# Editing an antibody Fv against a c-type cytochrome

## The starting design and how it sat

The target was a c-type cytochrome from unclassified Betaproteobacteria, possibly a single domain of the protein. All structures and binding outcomes here were computed, not measured.

Target sequence: MRQIGLIAVLAGLGWTPLVHAQAEAVLKKDGCLKCHSVSAEKDGPSYKSVATKYKGNKEAMGKLEGELKKGMVGDKKHAAFKGSDAELKQVVEYILSR

Starting Fv: VH: EVQLEQSGAELMKPGASVKISCKATGYTFTGHIMEWIKQRPGHSLEWIGEIDPEDGSTYYNEKVKGKVTFTADASSNTAYMQLSSLTSEDSAVYYCARVDFDGYYWGQGTTLTVSS VL: DIELTQSPATLSVTPGDSVSLSCRASQSVDFKLHWYQQKSHESPRLLIKYVSNLMSGIPSRFSGSGSGTDFTLSINSVETEDFGVYFCQQRNDRVYTFGGGTKLDIK

Co-folded model of the target and the binder:
Amino acid sequence: MRQIGLIAVLAGLGWTPLVHAQAEAVLKKDGCLKCHSVSAEKDGPSYKSVATKYKGNKEAMGKLEGELKKGMVGDKKHAAFKGSDAELKQVVEYILSR
Amino acid sequence: EVQLEQSGAELMKPGASVKISCKATGYTFTGHIMEWIKQRPGHSLEWIGEIDPEDGSTYYNEKVKGKVTFTADASSNTAYMQLSSLTSEDSAVYYCARVDFDGYYWGQGTTLTVSS
Amino acid sequence: DIELTQSPATLSVTPGDSVSLSCRASQSVDFKLHWYQQKSHESPRLLIKYVSNLMSGIPSRFSGSGSGTDFTLSINSVETEDFGVYFCQQRNDRVYTFGGGTKLDIK
């Protein structure tokens, strides 16, 4: 995790695993892991490659949240995120931190 | 440019074993799942399984369980499929393929002929 | 395994005709249905991903539609380069099965 200033300032490993575990549970519950994994490219990009693509992009959170909520990535069909806005934010933060 | 180059055609006798290779260039080999597909003459495509080259984990179609073994060699960027105890039912073109978000890249195919 | 049934098995047409190819799944595959073209002695070529997303470099005369269990590949004004075999594939669950194919022949 390169961007530590927002969520990992206290450097507590116990905090980071809890946030990641909750996000991972949402990803599994909503079927995201059928097409994605953290490290391997599959039907969808790996979360590591997504994080690399958006490294240093301050607008990435809003862009990805909007695309996932709409069910479109660019002009291509994508599964729409069905959970709460808070869960969507958690998932996008998790993906971008990978 | 992504390329998957497969080993050449094989003529084999029943009961033998054969190892087909798939050399990857133009991308990070260990970062992408590799799939294997079988096509017998006059038949459709049959997905036979996949390997994650990073850790060697595999998933096989039950129809080929015990027949095929997938391996990957990160030092040579090459995936392998070994077929054992060959029969005429194994005569087919075999493809390696790599799925991606924006594409699906196929090798040129390897023709295996098993004749008695 | 999810079975995909393609019809017709063979479709004979004259260049300029418009055609529709059917793919039916034994259970819902959601929108995870893809279409391929295979010409003689070639590897399959991905035409359409996720029902209707046309791949880069594929002519706009190709289109796809459907959902759940019933899917259609349409070719508006067939050209001589379009003859070959067309396969659908579901990627909703492993094993990622293919349909039996539809051969598009010149009349």

Residues are numbered sequentially along each chain, not by an antibody scheme.

The Fv sat mainly over target loop S39–P45. Heavy G31 made a backbone hydrogen bond with target E41, while heavy H32, I33, V99 and F101 lined the loop. Light R91 and D93 formed salt bridges with target D43 and helical K34, respectively, and light F31 rested against target H78 and A79. Each design was compared with the reference, the best design up to that point.

## The edges of the site

Design 1, heavy V99I with light N53W/N92Y, was disfavored by the calculation. Heavy V99 had lain against target K42 and D43, light N53 against target K76, and light N92 had grazed target K34. All three side chains grew, so crowding was possible, but no reliable pose emerged to show it.

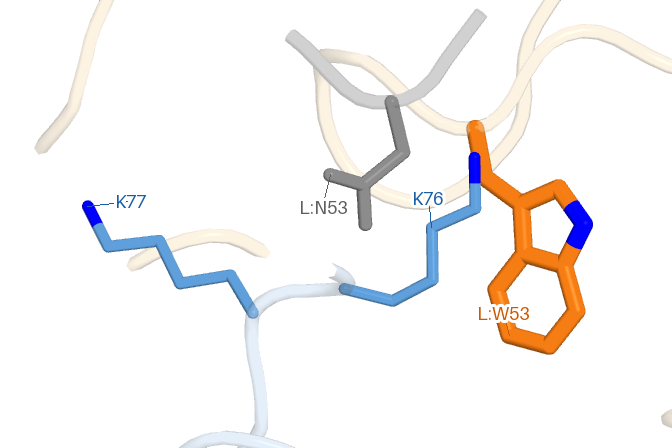
Light N53W near target K76 and K77, with the old side chain gray, the new one orange and target residues blue. Dashes in these pictures mark polar contacts in a single prediction; only those that persist from model to model count as bonds in the text.

Design 2, light F31M/D93E, left predicted affinity about level, and the reference stayed. In CDR-L1, methionine touched target K77 and H78 in place of H78 and A79, while light E93 lost the salt bridge to target K34. Either both changes mattered little or their effects cancelled.

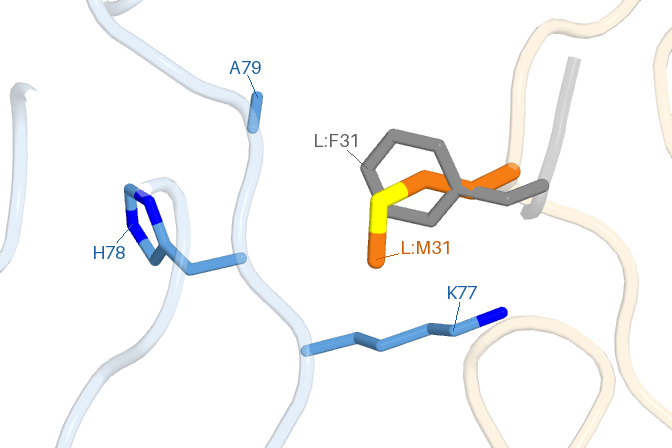
Light F31M beside target K77, H78 and A79.

Design 3, heavy G31K with light L54E/R91N, underperformed in silico. It replaced the glycine bonded to target E41, charged a leucine near target K76 and removed the arginine paired with target D43. Losing that pair was a plausible cost, but the complex could not be modelled with confidence.

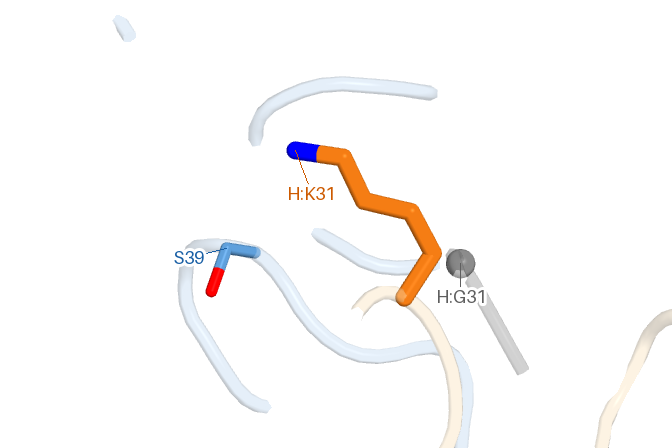
Heavy G31K near target S39.

## The heavy chain along the central loop

Design 4, heavy H32F/D52E/F101V, gave a predicted gain and became the reference. Heavy F32 kept the contact with target E41, and the smaller heavy V101 still covered target G44 and P45. In CDR-H2, heavy D52 had only brushed target A40, whereas E52 lay against it and hydrogen-bonded to target S37 and S39. Glutamate's extra reach may have helped, though no edit was tested alone.

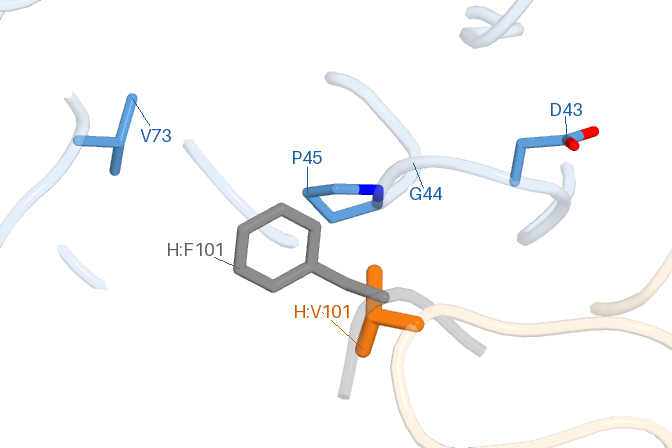
Heavy F101V with target D43, G44, P45 and V73.

## The light chain and the target's charges

Design 5, light S52D/N92D, was favored by the calculation, and both edits were carried forward. In CDR-L2, light S52 had lacked a steady partner, but the aspartate formed a salt bridge with target K77. Light D92 remained marginal to target K34, while light D93 settled closer against that lysine. Added negative charge probably suited this lysine-rich flank.

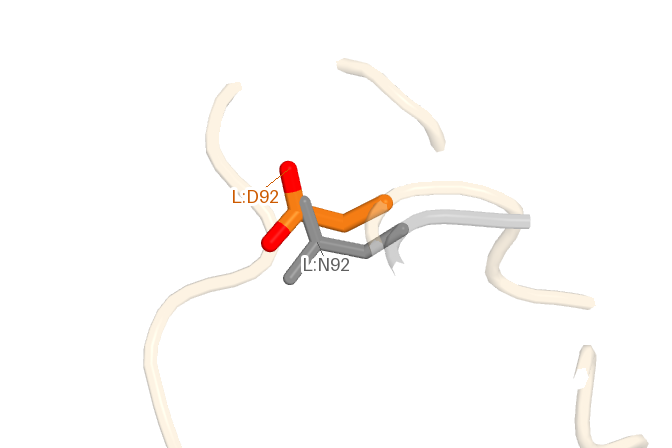
Light N92D, with no target residue close enough to be drawn.

Design 6, heavy Y104S with light R91K, was expected to hurt binding. Heavy position 104 had no steady target contact before or after. Light K91 touched target D43 without the arginine's salt bridge, which light K49 supplied instead, and contacts from heavy V99 and light D93 loosened. Lysine may have lacked the geometry of arginine's broad guanidinium group, although the heavy edit could also have contributed.

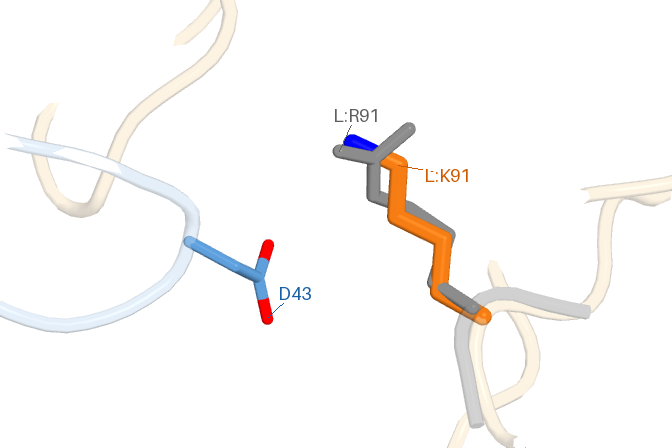
Light R91K beside target D43.

## Around target A40 and K42

Design 7, heavy I33V, was neutral in silico and was not kept. This CDR-H1 residue gave up contact with target A40 but retained its backbone hydrogen bond to target E41 and its packing with K42. Isoleucine's extra carbon appeared dispensable.

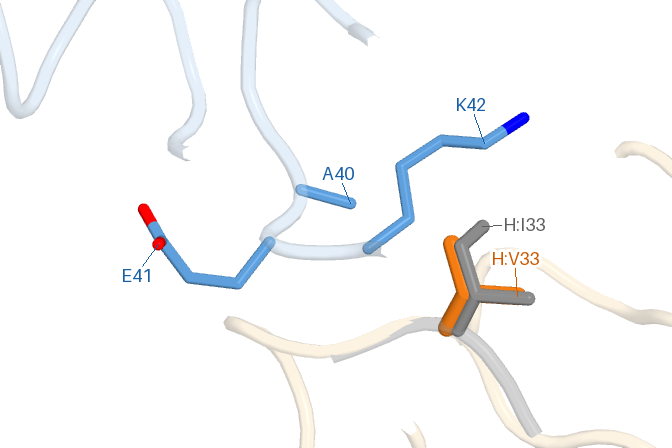
Heavy I33V against target A40, E41 and K42.

With design 8, heavy E52L/D100N plus light D93W, predicted affinity fell. Heavy L52 still met target A40 but could not hydrogen-bond to S39, and light W93 touched target K34 without a salt bridge. Heavy position 100 stayed peripheral. Trading polar partners for hydrophobic contact may have been the cost, despite new hydrogen bonds from heavy E54 and V101.

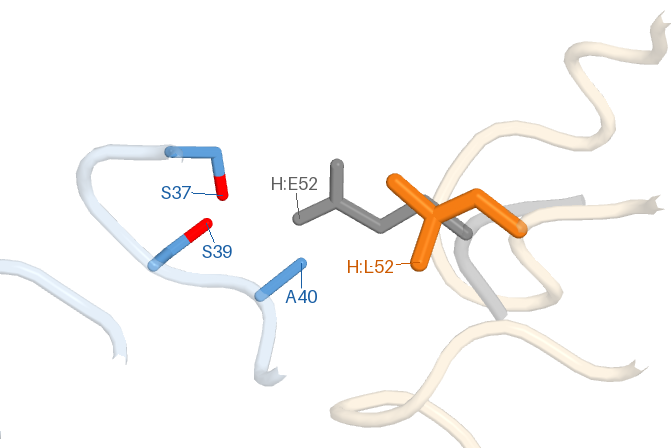
Heavy E52L near target S37, S39 and A40.

Design 9, light R94Y, outperformed the reference in silico and replaced it. In CDR-L3, the arginine had placed a positive charge near target K42. Tyrosine hydrogen-bonded to that lysine and lay against target K34. This single edit probably both relieved repulsion and added a useful contact surface.

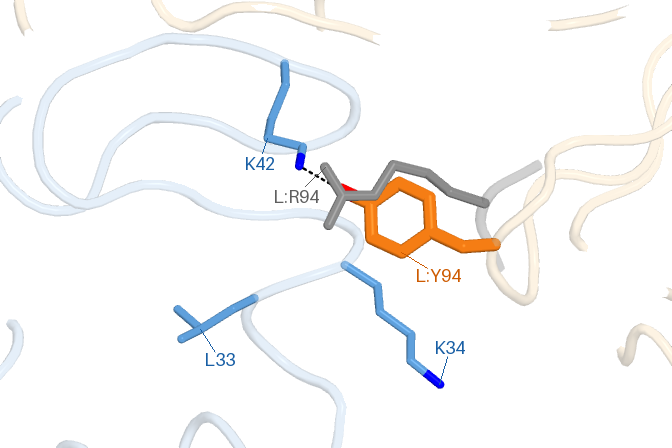
Light R94Y among target L33, K34 and K42.

## Rings and charges across both chains

Design 10, heavy F32W with light F31E, produced a large predicted loss. The phenylalanines had rested against the target, the heavy one at E41 and the light one at K77 and H78. Tryptophan may have been too bulky, or glutamate a poor replacement for a nonpolar surface, but there was no dependable pose to check.

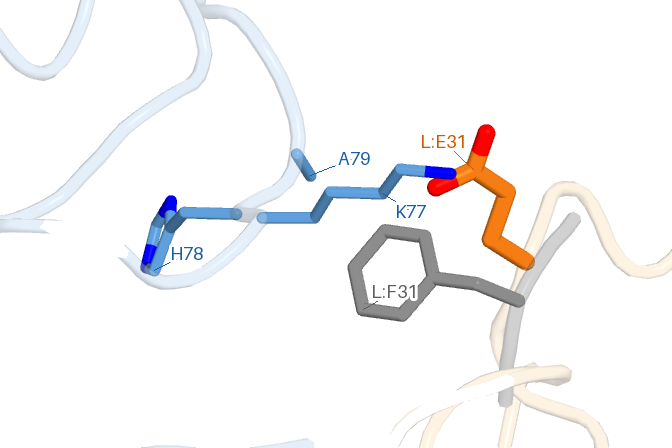
Light F31E near target K77, H78 and A79.

Design 11, light R91H, was disfavored by the calculation. Histidine hydrogen-bonded to target D43 and the backbone of target K34, but the salt bridge to D43 disappeared, as did light D93's bridge to K34. A shorter, mostly neutral side chain apparently could not replace arginine, consistent with the earlier designs carrying asparagine or lysine here.

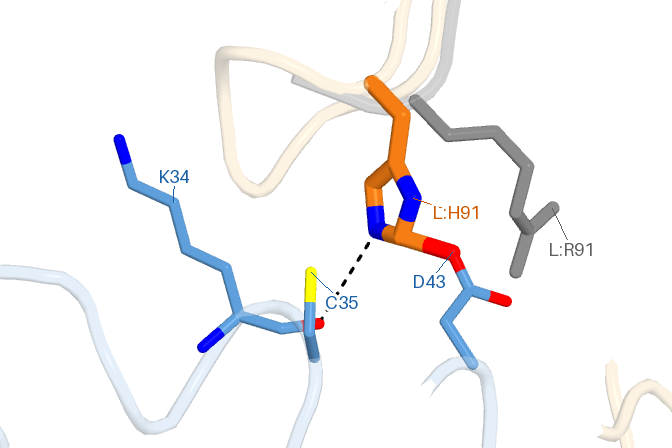
Light R91H with target K34, C35 and D43.

For design 12, heavy E52Y/V99D, predicted affinity fell sharply. Heavy E52 had been hydrogen-bonded to target S37, and heavy V99 had lain against target K42. No trustworthy pose was obtained. A ring may have crowded the serine loop, or the aspartate may have been repelled by nearby target E41 and D43.

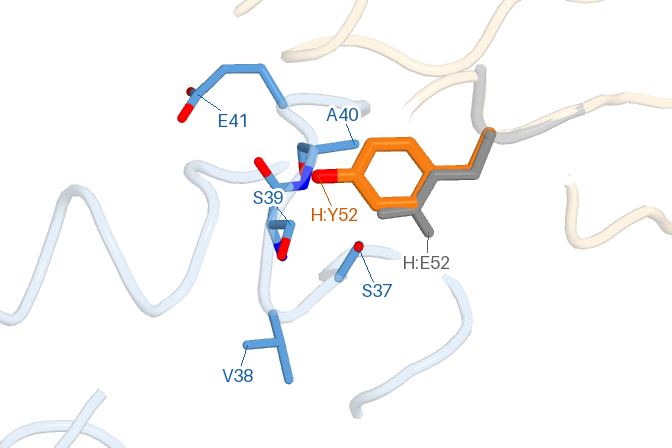
Heavy E52Y, overlaid on the reference pose, with target S37, V38, S39, A40 and E41.

## CDR-H1 and the third loops

Design 13, heavy I33V with light Y96F, brought a predicted gain and became the reference. Valine again lost target A40 while holding E41 and K42. Light F96 gave up tyrosine's hydrogen bond to the backbone of target K34 and only grazed that residue. Heavy I33V alone had been neutral on an earlier reference, which pointed tentatively to light Y96F, but the contacts did not explain the gain.

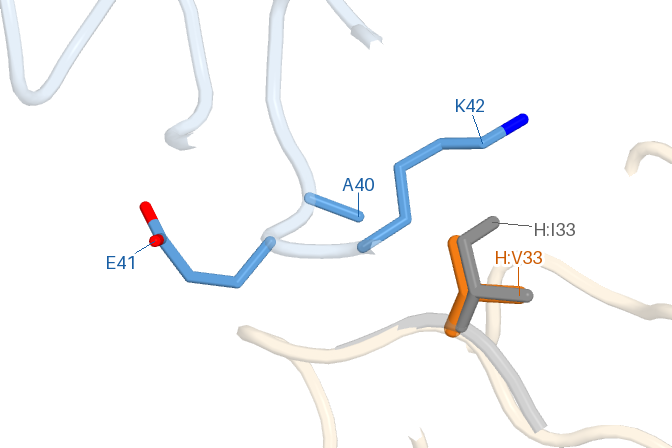
Heavy I33V beside target A40, E41 and K42.

Design 14, heavy V33A with light D93E/Y94Q, underperformed in silico. Heavy A33 preserved valine's contacts, and light E93 kept the salt bridge to target K34 but lost the close packing. Light Q94 barely reached target K34 and K42, both of which tyrosine had engaged. Losing the ring was a plausible cause, though it was not isolated.

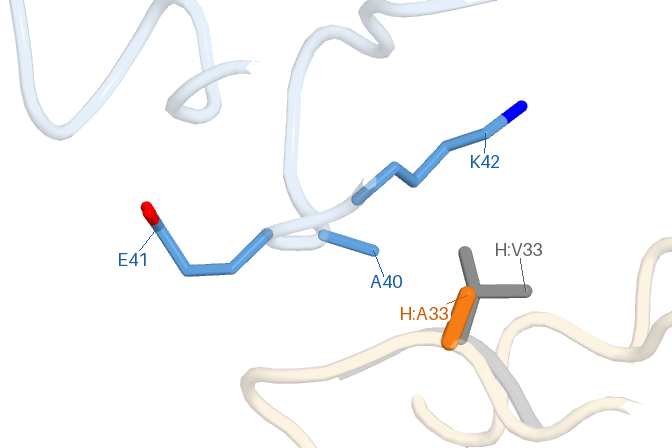
Heavy V33A with target A40, E41 and K42.

Design 15, heavy V33T/V99I/D100S, was expected to hurt binding. Heavy T33 added a hydrogen bond to the backbone of target E41 but no longer lay against K42. Heavy I99 extended its contact to target D43, and heavy S100 met target E41. The added contacts did not account for the loss, though a polar group at heavy 33 may have fitted poorly.

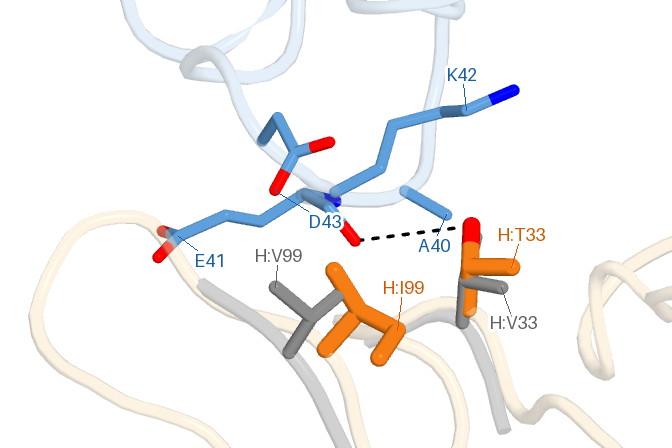
Heavy V33T and V99I along target A40, E41, K42 and D43.

## The resulting complex

Design 13 was the best overall, with a large predicted gain over the start and a moderately confident interface. It carried heavy H32F/I33V/D52E/F101V and light S52D/N92D/R94Y/Y96F.

Final Fv: VH: EVQLEQSGAELMKPGASVKISCKATGYTFTGFVMEWIKQRPGHSLEWIGEIEPEDGSTYYNEKVKGKVTFTADASSNTAYMQLSSLTSEDSAVYYCARVDVDGYYWGQGTTLTVSS VL: DIELTQSPATLSVTPGDSVSLSCRASQSVDFKLHWYQQKSHESPRLLIKYVDNLMSGIPSRFSGSGSGTDFTLSINSVETEDFGVYFCQQRDDYVFTFGGGTKLDIK

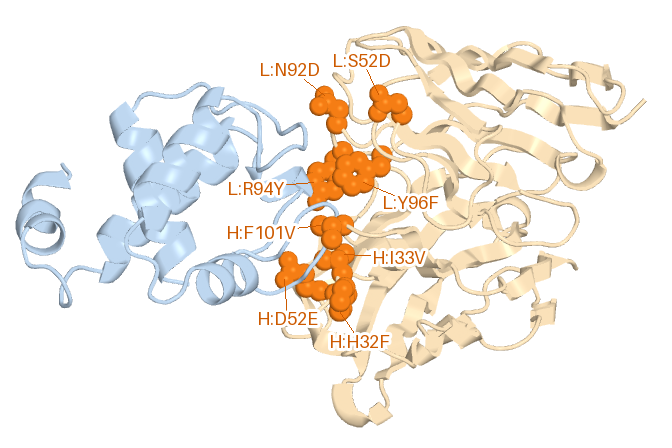
The whole final complex, with the target pale blue, the binder pale orange and side chains that differ from the start as orange spheres.

## What this target wants

The predictions favored a binder centred on target K34 and A40–D43. The clearest preferences, each backed by a single edit, were arginine at light 91 to pair with target D43 and tyrosine at light 94 between target K34 and K42.

Acidic residues suited the target's lysines: light D93 paired with K34 and heavy E50 with K42 in the final model. Light D52 and D92 were favored together, although the bridge to target K77 was not evident in that model. Heavy E52 offered a hydrogen bond to target S37.

Along the central loop, the favored design used backbone hydrogen bonds from heavy 31 and 33, phenylalanine at heavy 32, and valines at heavy 33, 99 and 101. Light 31 covered target K77 and H78 with phenylalanine, and methionine appeared tolerable. Phenylalanine at light 96 was tentatively favored.

The calculations argued against replacing light R91 or putting a positive charge at light 94. Less certainly, because the edits came in groups, they disfavored leucine or tyrosine at heavy 52, tryptophan at heavy 32, and acids at light 31 or heavy 99.